# Fitting a helical minibinder to threonine–tRNA ligase

A largely helical protein surface that mixes aliphatic, aromatic and polar side chains poses a problem of fit: a binder has to cover the nonpolar groups without crowding them or leaving buried polar groups unpaired. Here that surface belonged to a segment of threonine–tRNA ligase from olive (Olea europaea subsp. europaea).

Target sequence: MIHRAILGSLERFFGVLIEHYTGDFPLWLSPIQARILPVTDTQLEFCNEVNRRLKGHGIRSEVCSGERLPKLIRTSEKLKIPLMAVVGPKEVETQTVTVRSRFGGELGCMDIDDFISKMKHAIENGTFF

The starting design was a 63-residue minibinder that met the target with two helices.

Starting sequence: SRREAVRRMLIRDGRQLIRDFQALIREIQASPAAGSAAGRRIVRESRADIRTLRMIVRNLLAQ

Co-folded model of the target and the binder:
Amino acid sequence: MIHRAILGSLERFFGVLIEHYTGDFPLWLSPIQARILPVTDTQLEFCNEVNRRLKGHGIRSEVCSGERLPKLIRTSEKLKIPLMAVVGPKEVETQTVTVRSRFGGELGCMDIDDFISKMKHAIENGTFF
Amino acid sequence: SRREAVRRMLIRDGRQLIRDFQALIREIQASPAAGSAAGRRIVRESRADIRTLRMIVRNLLAQ
């Protein structure tokens, strides 16, 4: 079947591409584009809401918890996750996230809609956040 | 260099994959499968793959 042959060629292409990038993907190609990190477990429900909204816009994201925030950040940096959205009590109260970018550094606090809009723009245009 | 040769190969192969998906879409849309759920799904997925491949090729060209 022609479609199956194309998918086989695509699989081989991505295999070579992964080797070429050595796991250092730009935002739009990253397997996980953003991690949402709670300061404590009390922010988990809001983190899950942020994650759901990101996924609803086609963004590949995940909530990471169960460790202290500095370790969550360090682990995410080791995995070369492009974006981290940090959520503490202030962020829950103000309905915001504090964003760290592997490329742009600490980008500060922004509302969730602004974060999504900026991510969609960067993903669609192949630019960095 | 080897890395540059791999980059050029990826650009060439990415462009070929785009052409292959475009041809697949044309074939499905010219067939009875065009109106089927399976045909529509394959067209939608192929278009998404084309968009992804175009961004990959653009990134490789900019290196």

All structures were computed, and every binding outcome was inferred from them rather than measured. Each trial applied one or more mutations to the current lead, meaning the best design up to that point.

## 1. D20V, I56M and N59F

The predicted binding call for D20V, I56M and N59F was a large loss. In the starting binder, D20 on the first helix lay against target I6. On the second helix, I56 nestled among target F13, F14, L17, W28 and L29, while N59 hydrogen-bonded to target Y21 and touched W28. The variant could not be placed reliably, and no single mutation could be blamed. The starting design remained the current lead.

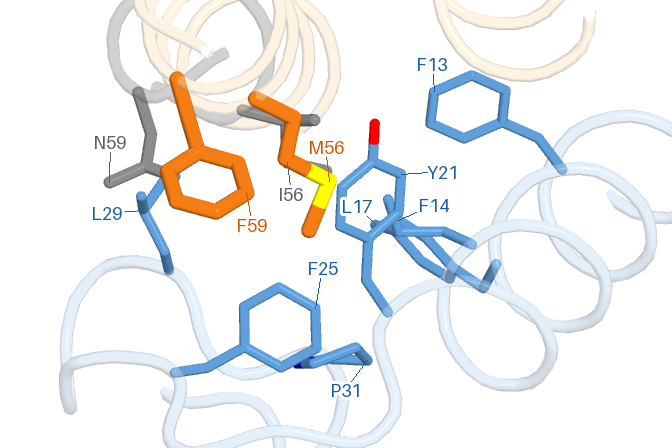
Binder I56M and N59F near target F13, F14, L17 and Y21, with old side chains gray, new ones orange and target residues blue. Dashes in these pictures mark polar contacts in a single prediction; the text follows the consensus of the predictions, so the two can differ.

## 2. L10A

After L10A, the binder was predicted to bind more loosely than the current lead. Binder L10, on the first helix, had reached target F13, V16, L17 and H20. With alanine, the modelled complex became uncertain. A methyl group probably could not cover the patch that leucine had buried, and the mutation was dropped.

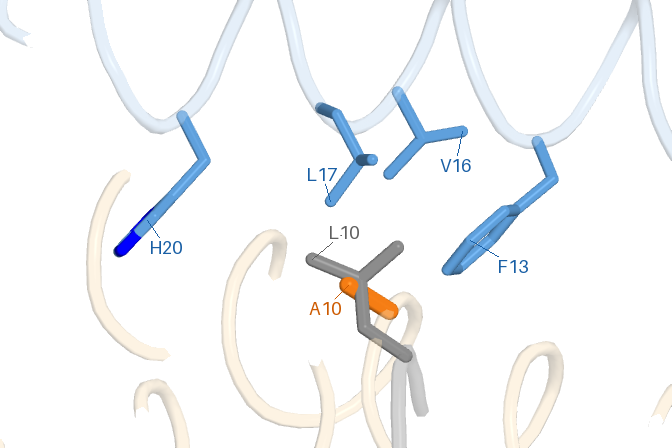
Binder L10A with target F13, V16, L17 and H20.

## 3. G14I

Note on G14I: predicted binding went down sharply. Binder G14, on the first helix, had only grazed target F13, and the isoleucine variant had no dependable binding geometry. Glycine may have left room for the target's ring to approach the helix, room that a branched side chain would take up. G14 stayed.

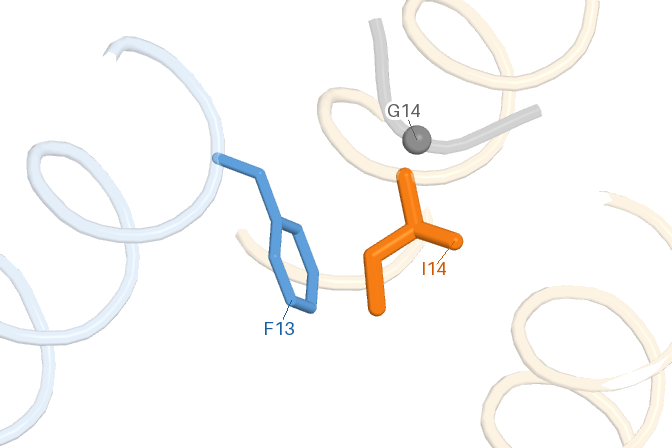
Binder G14I beside target F13.

## 4. V6R and M55F

The variant with V6R and M55F behaved as an improved binder in the predictions. On the first helix, V6 had scarcely reached target V16 and H20, whereas the longer arginine rested against both. On the second, M55 had touched target W28, and phenylalanine kept that contact while extending to target N125 and G126. Either mutation could have helped by covering more surface. Both were carried into the new lead.

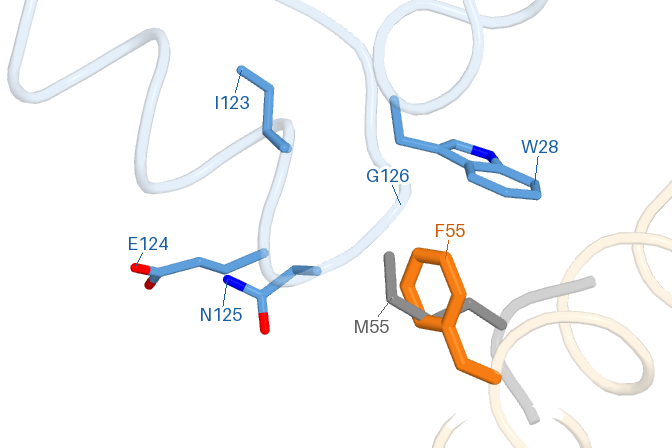
Binder M55F with target W28, N125 and G126.

## 5. F55I and N59W

The binder carrying F55I and N59W underperformed the current lead in predicted binding. Isoleucine at binder position 55 kept target W28 but lost N125 and G126. At position 59, tryptophan gave up the hydrogen bond that asparagine made to target W28 in this lead, and lay against target Y21, P26 and W28. The shorter reach at 55 or the lost bond may have outweighed that broader contact. Neither mutation was kept.

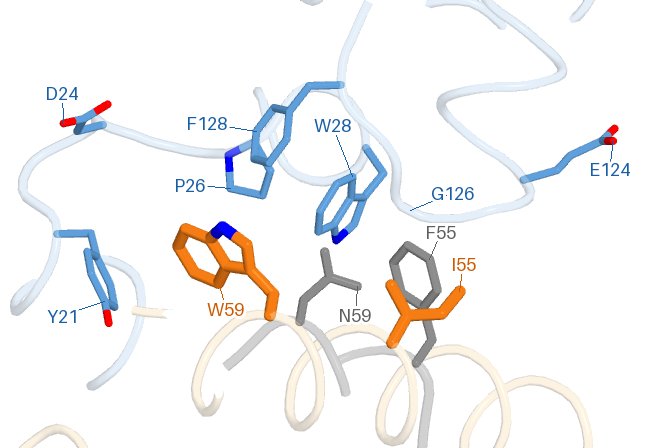
Binder F55I and N59W with target Y21, P26, W28 and G126.

## 6. L60I

Against the target, the L60I variant was predicted to perform better than the current lead. Binder L60, late in the second helix, had leaned on target L17, while isoleucine only skimmed L17 and Y21. Elsewhere, binder R6 gained contact with target E19 and binder M9 with target V16, and binder D13 lost target F13. The local contacts did not explain the gain, though a small shift of the whole binder might have. L60I was carried forward.

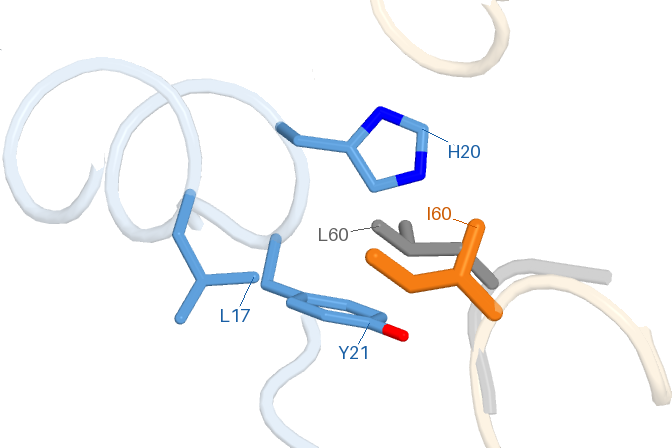
Binder L60I with target L17, H20 and Y21.

## 7. L53F and N59Y

The computed binding call for L53F and N59Y was essentially no change. On the second helix, phenylalanine at 53 added target F14 to leucine's contacts with target L10 and F13. Tyrosine at 59 spread beyond target W28 to Y21, P26 and G126. The extra contact brought no evident benefit, although opposing effects could have cancelled. The current lead was retained.

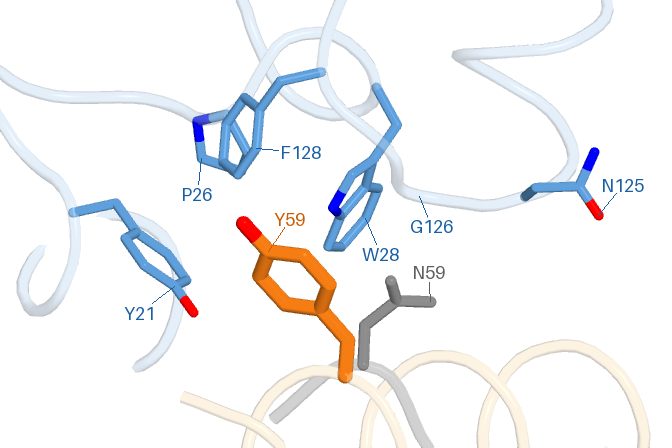
Binder N59Y with target Y21, P26, W28 and G126.

## 8. F21L

After F21L, the binder was expected to bind more loosely. Binder F21, on the first helix, had spanned target I6 and L10, but leucine reached only I6. Reduced nonpolar coverage was a plausible cost in this lead, and phenylalanine was kept.

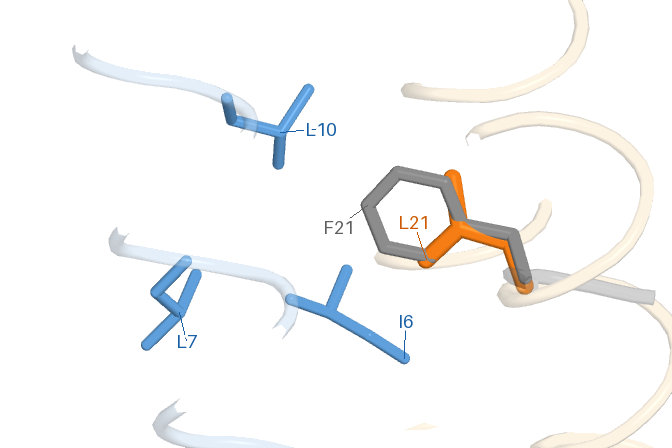
Binder F21L with target I6, L7 and L10.

## 9. L17T

Note on L17T: modelled binding fell steeply. Binder L17, on the first helix, had sat against target S9, L10 and F13, whereas threonine merely brushed target I6. Binder R6 also lost target H20, and binder F21 lost target L10. A small, polar side chain at this central position appeared to unsettle contacts along the helix. The mutation was discarded.

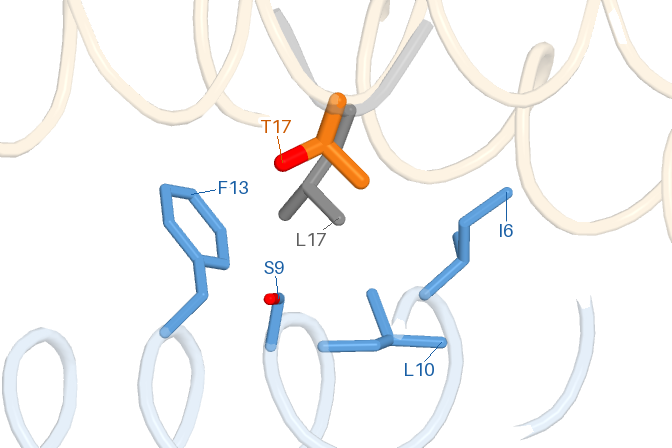
Binder L17T with target I6, S9, L10 and F13.

## 10. F55T

Variant F55T behaved as a severely compromised binder in the predictions. In the current lead, binder F55 covered target W28 and G126. Threonine yielded no trustworthy arrangement of the two chains, perhaps because it was too short and polar to replace a ring beside the target's tryptophan. F55 remained.

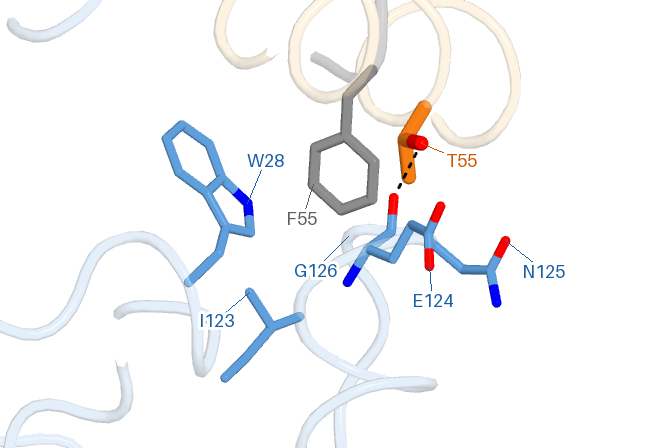
Binder F55T with target W28, N125 and G126.

## 11. I56L and Q63F

The binder carrying I56L and Q63F fell far short of the current lead in predicted binding. Binder I56 had fitted among target F13, F14, L17 and W28, and the terminal Q63 had touched and hydrogen-bonded to target Y21. The variant's placement was unresolved. Leucine's different branching may have fitted poorly, and a phenylalanine side chain could not make glutamine's hydrogen bond, but the effects were not separated. Both mutations were dropped.

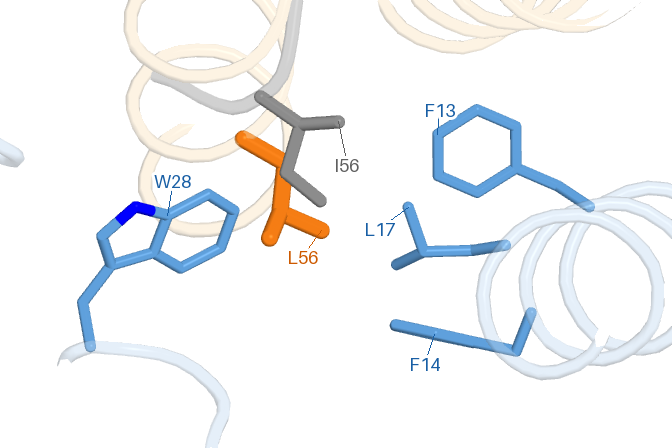
Binder I56L with target F13, F14, L17 and W28.

## 12. F55A

Against the target, the F55A variant was predicted to perform far worse than the current lead. Alanine removed the ring that had met target W28 and G126, and no reliable complex emerged. Because nonpolar alanine fared much like threonine, lost bulk seemed a better explanation for both than polarity alone. The current lead stood.

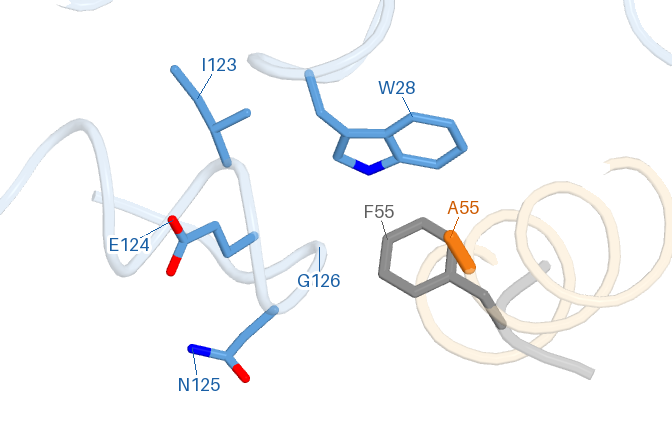
Binder F55A with target W28, N125 and G126.

## 13. I42E, N59F and I60L

The predicted binding call for I42E, N59F and I60L, all on the second helix, was a gain. Glutamate at 42 preserved isoleucine's contact with target H3 and added a hydrogen bond to it. Phenylalanine at 59 extended from target W28 to Y21, P26 and G126. The restored L60 settled against target Y21, which isoleucine had only skimmed. Binder R6 lost target E19, binder M9 lost target V16, and binder Q63 lost its hydrogen bond to target Y21.

The new polar bond and the broader aromatic contact were both plausible contributors, but neither was isolated. N59F had also been part of the large predicted loss in trial 1, a reminder that a combined result is no verdict on each mutation. All three mutations entered the new lead.

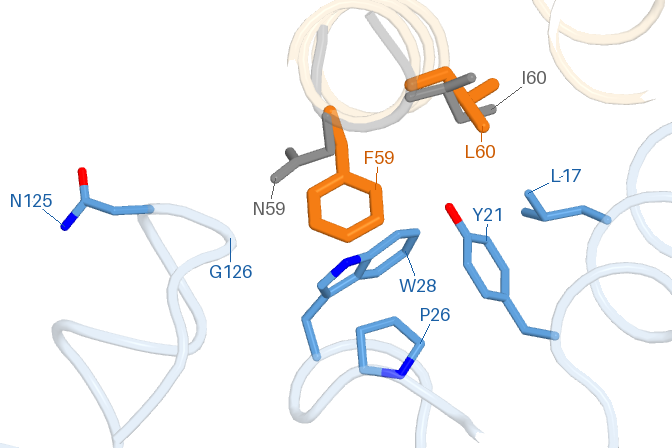
Binder N59F and I60L with target L17, Y21, P26, W28 and G126.

## 14. F21L

After F21L, the binder was predicted to bind about as well as the current lead. As in trial 8, leucine kept target I6 and lost target L10, so these contacts did not account for the different outcome. The updated second helix may have made the ring less necessary. With no gain, F21 was retained.

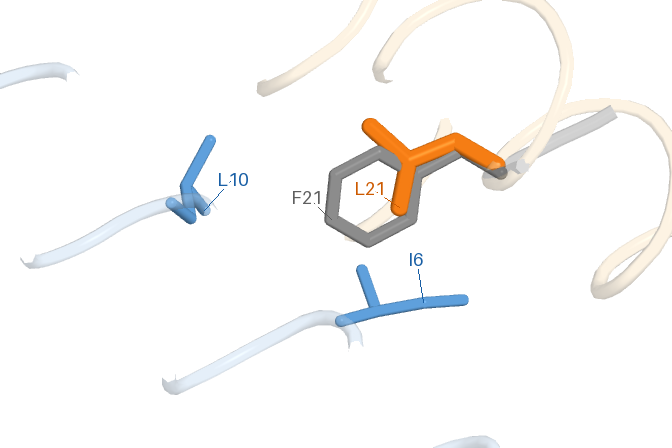
Binder F21L with target I6 and L10.

## 15. F21I and E27D

Note on F21I with E27D: computed binding dropped greatly. Binder F21 had contacted target I6 and L10, while E27, further along the first helix, had no consistent target partner. The variant could not be positioned with confidence. Isoleucine branches next to the backbone and may have fitted worse than leucine, while aspartate favors helices less than glutamate does. Either could have mattered, and neither was adopted.

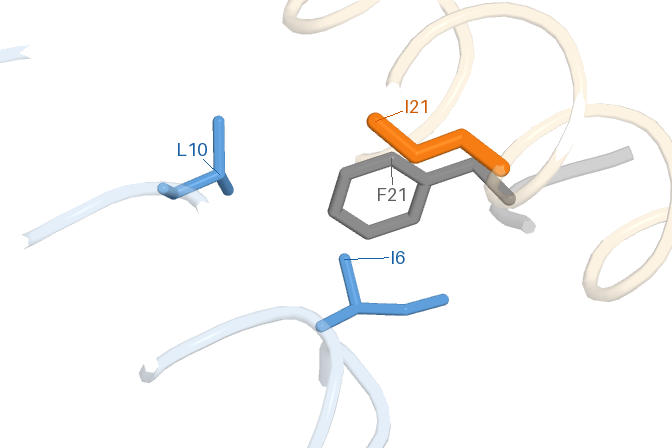
Binder F21I with target I6 and L10.

## 16. F55M and F59H

The variant with F55M and F59H was modelled as a much weaker binder. Methionine retained target W28 but lost N125 and G126. Histidine kept target Y21, P26 and W28 and hydrogen-bonded to Y21, but lost G126.

Binder R6, R7 and M9 gained contacts with target E19, H20 and V16, respectively, while binder E42, L53 and L60 lost their respective packing against target H3, L10 and Y21. This suggested that the second helix sat less snugly without the paired phenylalanines, and both were kept.

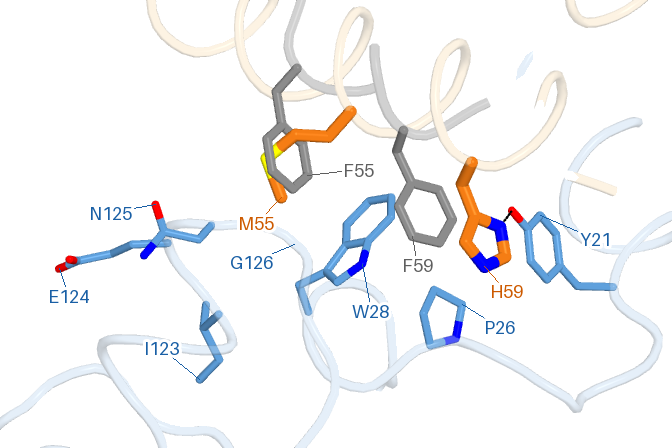
Binder F55M and F59H with target Y21, P26, W28, N125 and G126.

## 17. R3S and L17V

The binder carrying R3S and L17V underperformed the current lead by a wide margin in predicted binding. On the first helix, R3 had rested on target H20 and hydrogen-bonded to its backbone, while binder L17 had covered target S9, L10 and F13. No credible binding geometry remained. Both replacements were shorter, and valine resembles the threonine of trial 9 in shape, but R3S could also have contributed. Neither was carried forward.

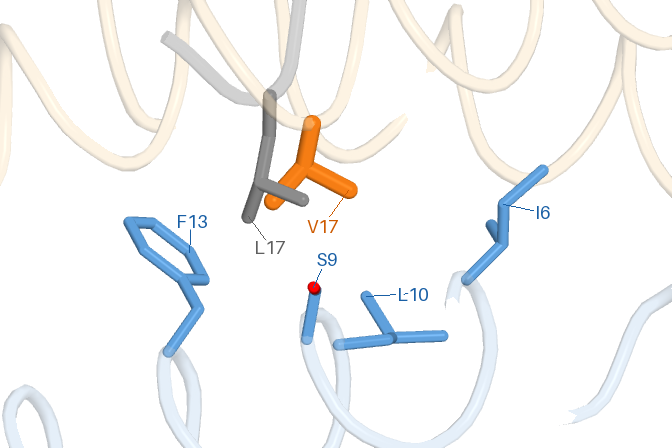
Binder L17V with target I6, S9, L10 and F13.

## The final design and what the target favored

The best design overall came from trial 13 and was predicted to bind far better than the start. It carried V6R, I42E, M55F and N59F, with position 60 back at leucine, and its interface was modelled with confidence.

Final sequence: SRREARRRMLIRDGRQLIRDFQALIREIQASPAAGSAAGRREVRESRADIRTLRFIVRFLLAQ

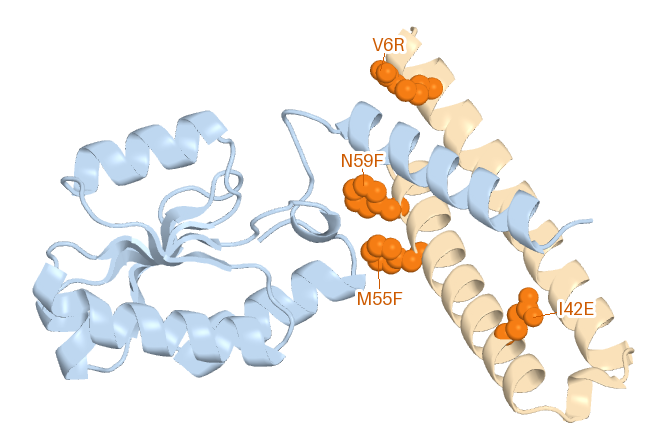
The whole final complex, with the target pale blue, the binder pale orange and side chains that differ from the start as orange spheres.

On the binder's first helix, the predictions favored leucines at 10 and 17 around target F13, with glycine between them at 14. Position 21, facing target I6 and L10, suited phenylalanine, with leucine tolerated in only one of two backgrounds.

On the second helix, they favored phenylalanine at 55 against target W28 and G126. The best design also placed L53 and I56 on the nonpolar patch around target F13, and F59 and L60 against target Y21. Long charged residues lay at the edges, with R3 and R6 by target H20 and E42 by target H3, though none of these three was tested alone.

The predictions argued most directly against small side chains at binder positions 10, 17 and 55, and against bulk at 14. Replacing I56 also looked risky, but was tried only in combination. Overall, they favored a closely fitted hydrophobic face, with aromatic cover around target W28 and hydrogen bonds at the rim.